# Mutations in a minibinder against TraW

The target was protein TraW from *Escherichia coli*.

Target sequence: ADLGTWGDLWPVKEPDMLTVIMQRLTALEQSGEMGRKMDAFKERVIRNSLRPPAVPGIGRTEKYGSRLFDPSVRLAADIRDNEGRVFARQGEVMNPLQYVPFNQTLYFINGDDPAQVAWMKRQTPPTLESKIILVQGSIPEMQKSLDSRVYFDQNGVLCQRLGIDQVPARVSAVPGDRFLKVEFIPAEEGRK

Starting binder: SERERERERLKLALIFYVFEKNDILLELFFGKKGLEEAKKAEELAKTDPNMKAILESAKKAAAGR

The two are predicted to dock like this:
């Protein structure tokens, strides 16, 4: 576990918040309440490491849907080597899948939804590697229940980048190495 | 070959650009191997002026400049 790490849940780009927190801790230390407040703070840090805050804005998938995700980027400027020669031109579209294959399957679920946990247990990944990514839930409880390592989408970075606004969702490669497929799959126990 | 070297340099620039040096994103998308390649690019830039120039240029392209 990552219990000794402080950075994951309060971004460095919010320095006013951190400044206020540090000032409060100093004042509490001087007031003689430091022991109780420090213990509460430590418990909160541990709790957030084990059950991070839920990713906001993620709904439950009610109907199957799919879309293609284009991971390519358009260059805003020429990329040059040390002799000034143009390595890649401004305006070129570059796709990382042309260089690093996506040979795994990503599953995004809400670990506090028993139907989604059951859905995840029924999955047979089509790739040798797969990853289970929580948008909500307890990491250690889900690792135990699913008998697998799980990840958490801290601050919703993956969901935001992939355009995932509902779970379960599944991300996989498609032929042609140009797109990823993002599928939204109801966890219901109905037919196929 | 020289074509393979150019592809590797472009791949490293794209990895660097697309994932903003985010180890978790790199590992999730490309596995530990992809993360290792991105870190190799940063290491090589310390001693390879051409690689350093390409990475610096790629950073500027990512920033929209």
């Amino acid at each position: 576990a990552d219990l000794g790490t402080w950075g994951d849940l309060w971004p460095v780009k919010e320095p006013d918040m951190l400044t206020v927190i540090m000032q409060r801790l100093t004042a509490l230390e001087q007031s003689g309440e430091m022991g109780r407040k420090m213990d509460a703070f430590k418990e909160r840090v541990i709790r957030n490491s084990l059950r991070p805050p839920a990713v906001p804005g993620i709904g439950r998938t009610e109907k199957y849907g799919s879309r293609l995700f284009d991971p390519s980027v358009r260059l805003a400027a020429d990329i040059r080597d040390n002799e000034g020669r143009v390595f890649a031109r401004q305006g070129e579209v570059m796709n990382p899948l042309q260089y690093v294959p996506f040979n795994q399957t990503l599953y995004f679920i809400n670990g506090d939804d028993p139907a989604q946990v059951a859905w995840m247990k029924r999955q047979t990944p089509p790739t040798l590697e797969s990853k289970i990514i929580l948008v909500q839930g307890s990491i250690p409880e889900m690792q135990k229940s699913l008998d697998s390592r799980v990840y958490f989408d801290q601050n919703g970075v993956l969901c935001q980048r992939l355009g995932i606004d509902q779970v379960p969702a599944r991300v996989s490669a498609v032929p042609g190495d140009r797109f990823l497929k993002v599928e939204f799959i109801p966890a219901e126990e109905g037919r196929k | 070959s020289e074509r393979e070297r150019e592809r590797e340099r472009l791949k490293l620039a794209l990895i660097f650009y697309v994932f903003e040096k985010n180890d978790i994103l790199l590992e999730l998308f490309f596995g530990k191997k992809g993360l290792e390649e991105a870190k190799k690019a940063e290491e090589l830039a310390k001693t390879d002026p051409n690689m350093k120039a390409i990475l610096e240029s790629a950073k500027k392209a990512a920033a929209g400049r």

All structures and binding changes here were predicted by computation rather than measured.

## Step 1: L12I

Leu12, in the binder's first helix, had no stable contact with TraW. Under L12I, the interaction was predicted to be essentially unaffected, and the starting design remained the current lead. The binder shifted and Ile12 met target Tyr99 and Val100, but losses elsewhere may have offset this hydrophobic contact.

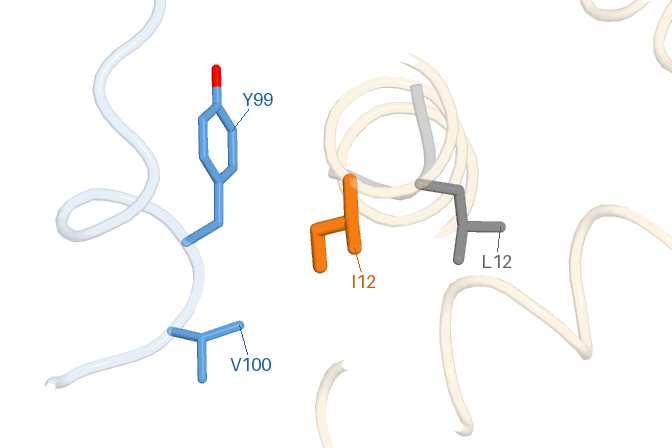
L12I near target Tyr99 and Val100, with the old side chain gray, the new one orange and target residues blue. Only one of the repeated predictions is pictured each time, with dashes for its possible hydrogen bonds; some don't hold up in repeat predictions, and the text doesn't count them.

## Step 2: N50D

Asn50, in binder helix 4, lay against target Asn82 and hydrogen-bonded to its backbone. The change to aspartate brought a large predicted enhancement of binding, and N50D entered the current lead.

Asp50 kept both contacts while placing a negative charge near target Asp81, so its own contacts did not explain the gain. The accompanying repositioning may have helped: binder Glu8 and Leu12 reached target Phe87, and binder Ile15 reached target Ile79.

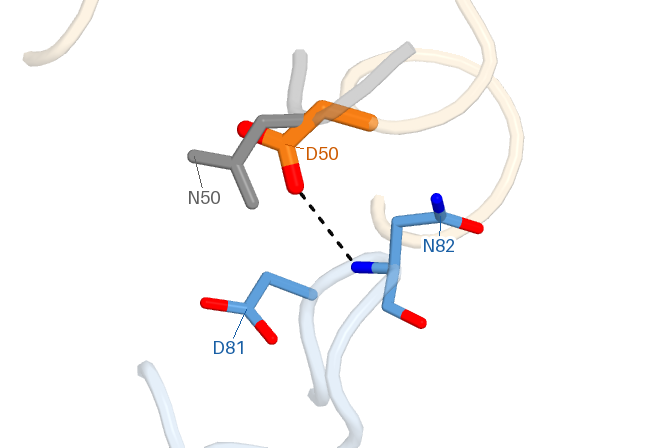
N50D beside target Asp81 and Asn82.

## Step 3: L12I and I24L

Binder Leu12 now touched target Phe87 and Tyr99, while Ile24 in binder helix 2 touched target Leu9 and Leu158. With L12I and I24L, predicted affinity was lower than the current lead's, and the pair was dropped. Ile12 kept only Tyr99, and Leu24 found no lasting partner. Reduced hydrophobic packing was a plausible cause, though neither mutation could be blamed individually.

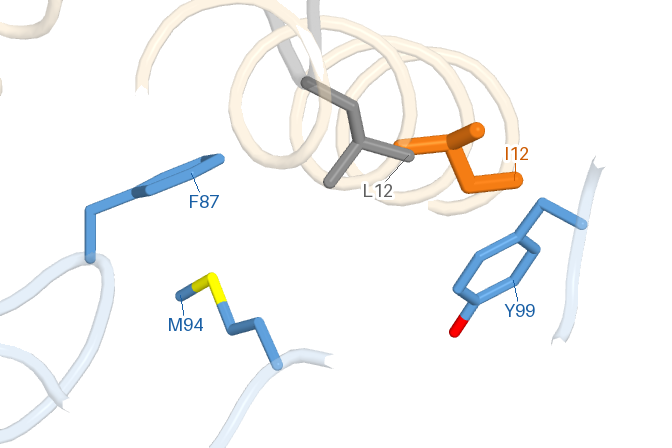
L12I with target Phe87, Met94 and Tyr99.

## Step 4: L35F

Leu35, in binder helix 3, made no consistent target contact. L35F made the design bind about the same in the model and was not retained. The new ring reached target Trp6, but the binder moved and its residues 8, 11 and 12 left target Phe87, suggesting an even trade of contacts.

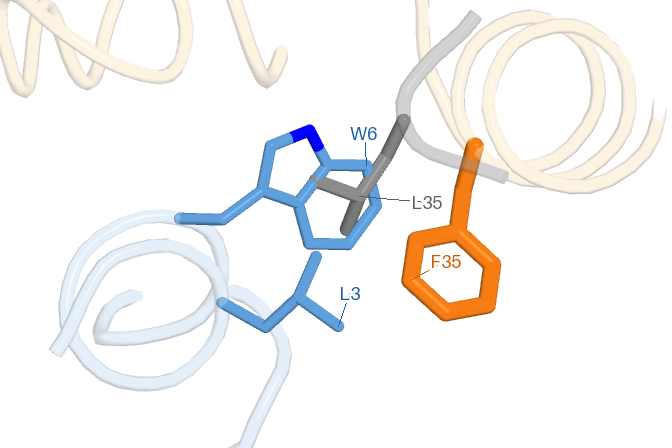
L35F near target Leu3 and Trp6.

## Step 5: F16I

Phe16, in binder helix 1, rested against target Met94, Asn95, Pro96 and Tyr99. F16I was flagged for a large predicted loss of affinity and was rejected. The variant could not be placed reliably on TraW. A smaller, branched side chain probably could not cover the surface spanned by the flat aromatic ring.

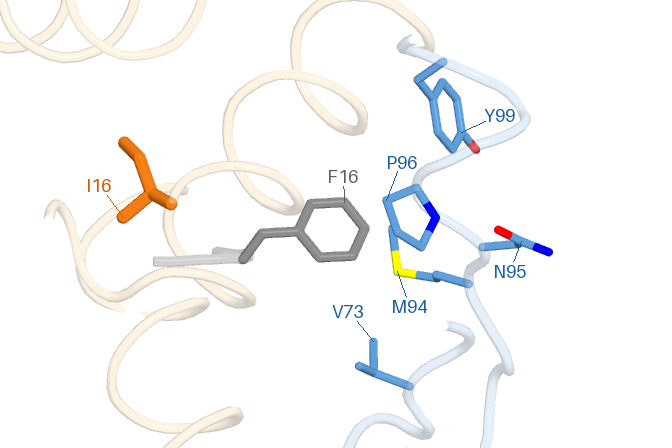
F16I among target Val73, Met94, Asn95, Pro96 and Tyr99.

## Step 6: L28Q and P49L

Binder Leu28, in helix 2, contacted target Leu106 and Leu158, and its backbone hydrogen-bonded to target Gln104. Binder Pro49, in helix 4, only grazed target Asn82. With L28Q and P49L, the computed strength of binding shrank sharply, and both were discarded.

No dependable bound arrangement emerged. Placing a polar amide against two leucines may have been costly, but that effect could not be separated from the loss of proline.

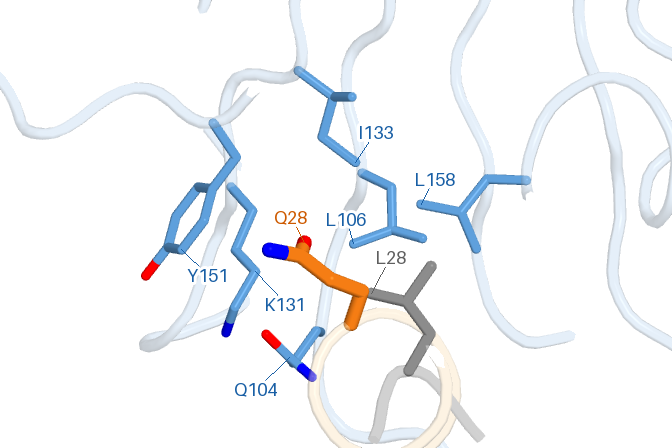
L28Q with target Gln104, Leu106, Lys131, Ile133, Tyr151 and Leu158.

## Step 7: D50T

Binder Asp50 sat near target Asp81 and hydrogen-bonded to the backbone of target Asn82. Under D50T, the interaction was predicted to be strongly disfavoured, so aspartate stayed. Thr50 still formed a hydrogen bond with Asn82, but the binder shifted and its residues 8, 11 and 12 lost target Phe87. A hydrogen bond here was apparently insufficient to preserve the lead's arrangement.

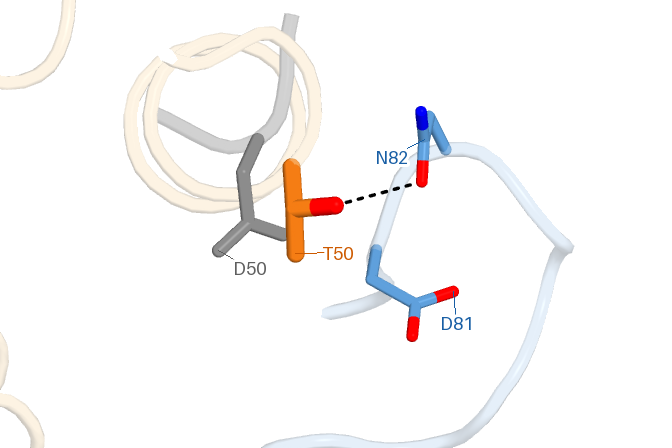
D50T beside target Asp81 and Asn82.

## Step 8: E27W

Glu27, in binder helix 2, had no persistent partner on TraW. Its replacement with tryptophan impaired predicted binding and was not kept. The indole merely brushed target Leu158, while the binder moved and helix 1 rearranged around target Phe87. The added bulk seemed to supply too little packing to pay for the disturbance.

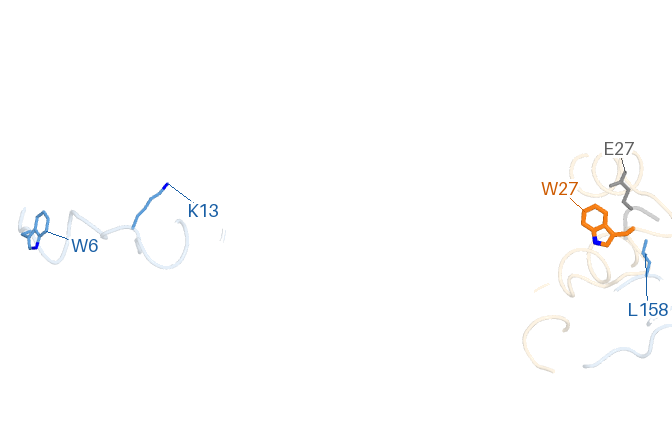
E27W near target Trp6, Lys13 and Leu158.

## Step 9: I24L and A58V

Binder Ile24 lay against target Leu9 and Leu158, and Ala58 in binder helix 4 scarcely reached target Ile79. With I24L and A58V, predicted affinity was far higher, and this variant became the current lead.

Leu24 retained Leu158, Val58 packed against Ile79, and binder Phe19 gained target Arg74. Valine's extra methyl groups plausibly filled space that alanine had left open, although neither mutation was tested alone. Binder Asp50 lost its hydrogen bond to target Asn82, suggesting that this bond was dispensable.

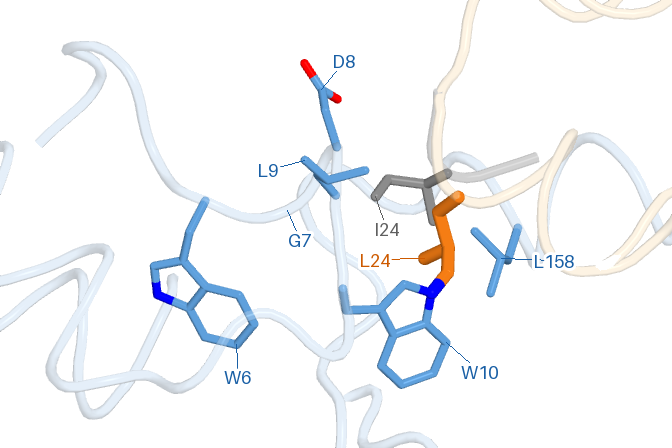
I24L with target Trp6, Gly7, Asp8, Leu9, Trp10 and Leu158.

## Step 10: P49L

In the current lead, binder Pro49 rested on target Asn82. P49L alone made the design bind worse in the model, so proline stayed. Leu49 made only glancing contact with Asn82, and binder Leu25 lost target Val157. The rigid proline ring may have held a local shape that leucine could not.

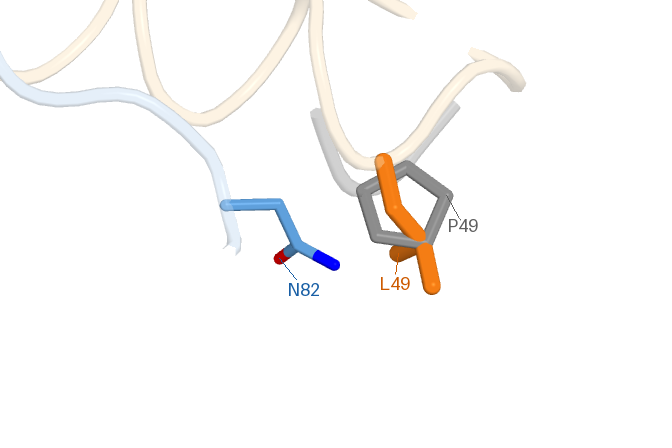
P49L beside target Asn82.

## Step 11: L28H and A61S

Binder Leu28 touched target Leu106, Lys131 and Leu158, with its backbone bonded to Gln104. Ala61, in binder helix 4, nestled among target Leu75, Ala77 and Ile79 and shared a backbone hydrogen bond with Ala76. Together, L28H and A61S were flagged for a large predicted affinity loss and were rejected.

In the repositioned complex, His28 hydrogen-bonded to target Gln104 and Lys131 but left Leu106 and Leu158. Ser61 bonded to the target backbone at Ala76 and Ala77 but left Leu75 and Ile79. The polar contacts probably failed to repay the lost hydrophobic packing, though each mutation's share was unknown.

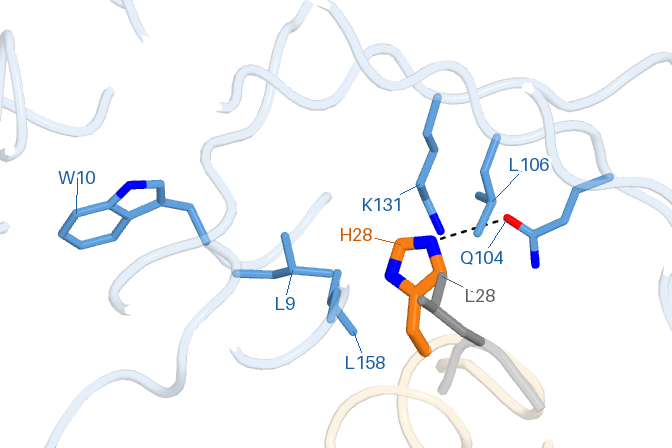
L28H among target Leu9, Trp10, Gln104, Leu106, Lys131 and Leu158.

## Step 12: D50N

Binder Asp50 now had only its proximity to the similarly charged target Asp81. On its return to asparagine, the predicted strength of binding shrank greatly, and the lead was unchanged. Asn50 touched target Asn82, while binder Leu12 lost target Phe87 and binder Phe16 lost target Met94 and Asn95. Removing a repulsion should have helped locally, so the cost was probably indirect.

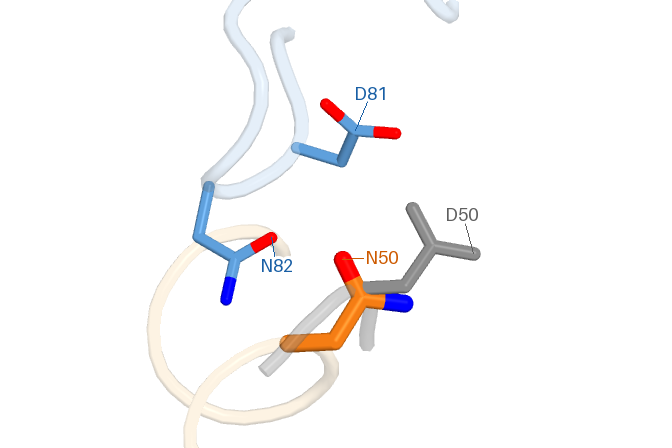
D50N beside target Asp81 and Asn82.

## Step 13: D50L

Binder Asp50, still next to target Asp81, was exchanged for a nonpolar residue of similar shape. Under D50L, the modelled interaction was strongly disfavoured, and the mutation was dropped. Leu50 packed against target Asp81 and Phe87, but the binder shifted and its Leu12 left target Phe87 and Tyr99. Like threonine and asparagine, leucine appeared to support a less favourable seating of helix 1.

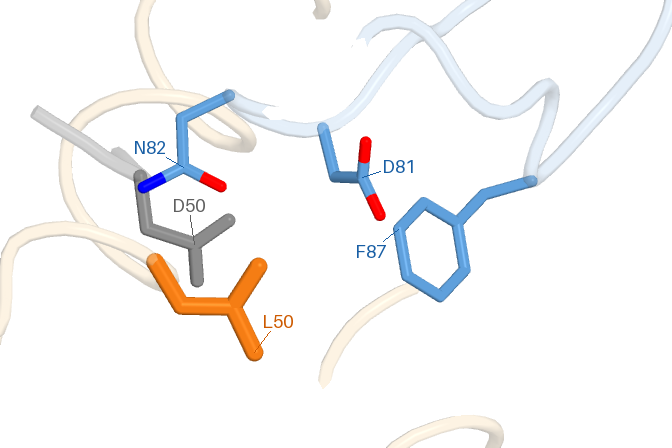
D50L with target Asp81, Asn82 and Phe87.

## Step 14: L12I and E20Y

In binder helix 1, Leu12 contacted target Phe87 and Tyr99, and Glu20 formed a salt bridge with target Arg161. The combination of L12I and E20Y had little net effect on predicted binding and was not adopted. Ile12 kept both partners and added target Met94. Tyr20 lay against target Val73 and Arg161 and hydrogen-bonded to the Pro71 backbone, perhaps compensating for the lost salt bridge.

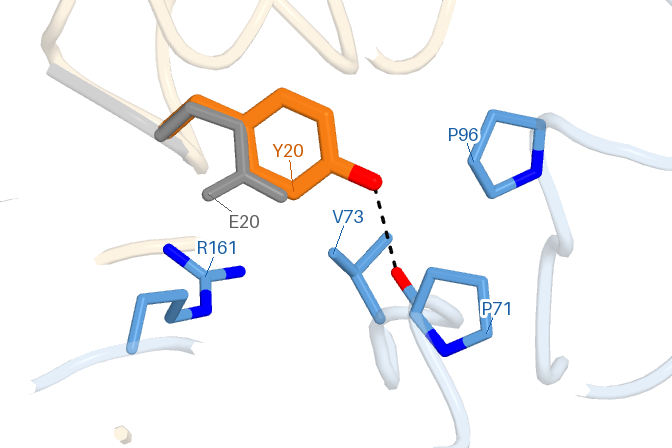
E20Y from the paired variant, with target Pro71, Val73, Pro96 and Arg161.

## Step 15: E20Y

Binder Glu20, the salt-bridge partner of target Arg161, was next mutated alone. Predicted affinity with E20Y was similar to the current lead's, so glutamate remained. Tyr20 again bonded to the backbone of target Pro71, and its own backbone bonded to Arg161. Binder Leu25 lost target Val157 and Leu158, while binder Phe29 gained target Leu97 and Phe102. These exchanges seemed to balance.

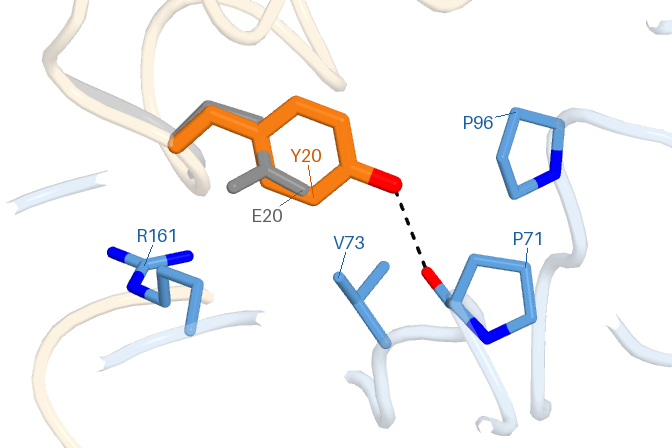
E20Y alone, with target Pro71, Val73, Pro96 and Arg161.

## Step 16: L28I

Binder Leu28 lay against target Leu106, Lys131 and Leu158, with a backbone hydrogen bond to Gln104. L28I made the design bind better in the model and joined the current lead.

Ile28 preserved the hydrogen bond and both leucine contacts and reached target Phe102, while binder Glu27 took up the contact with Lys131. Branching closer to the backbone probably fitted this site better while keeping the nonpolar character that glutamine and histidine lacked.

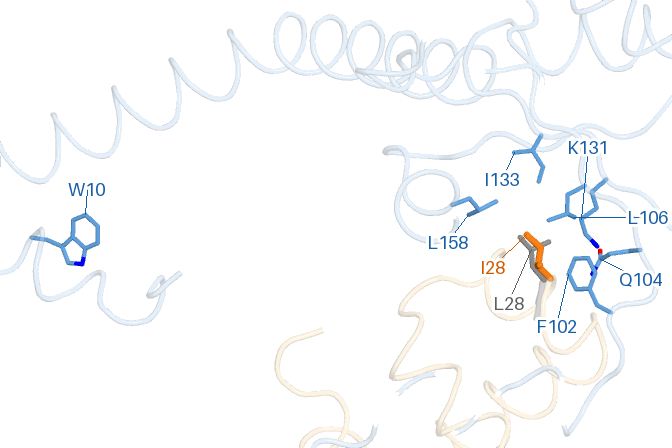
L28I among target Trp10, Phe102, Gln104, Leu106, Lys131, Ile133 and Leu158.

## The design with I24L, L28I, N50D and A58V

The best design overall carried these four mutations. Its interface was modelled with confidence, and it was predicted to bind far better than the starting binder.

Final sequence: SERERERERLKLALIFYVFEKNDLLLEIFFGKKGLEEAKKAEELAKTDPDMKAILESVKKAAAGR

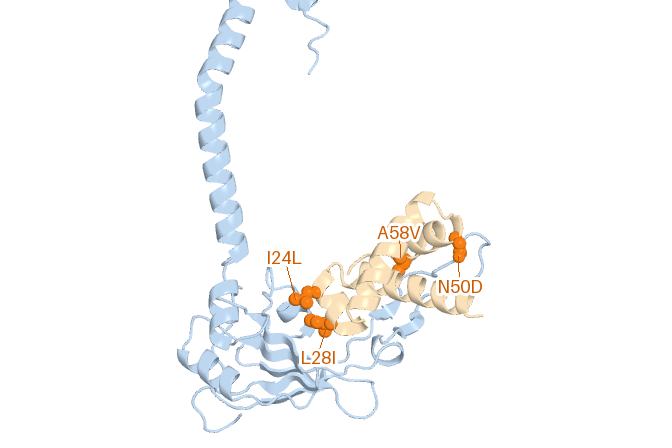
The whole final complex, with TraW pale blue, the binder pale orange and the side chains changed from the start as orange spheres.

## What TraW asked of a binder

The predictions favoured a largely hydrophobic interface spread over three binder helices. On helix 1, they favoured aromatic Phe16 against the target stretch from Met94 to Tyr99, supported by aliphatic residues at binder positions 12 and 15 near target Phe87. Binder position 20 accepted either glutamate or tyrosine. On helix 2, leucines 24 and 25 covered target Leu158, and isoleucine was preferred at position 28, facing target Phe102 and Leu106.

On helix 4, the best model placed Val58 and the small Ala61 against target Ile79 and kept Pro49. Aspartate at binder position 50 was strongly preferred to asparagine, threonine and leucine, despite the neighbouring negative charge on the target.

The predictions argued against replacing binder Phe16 with isoleucine, Pro49 with leucine or Glu27 with tryptophan. They also disfavoured polar residues at binder positions 28 and 61, although that evidence came only from paired mutations. A new local contact was seldom enough by itself, and was best judged alongside its effect on the seating of the whole binder.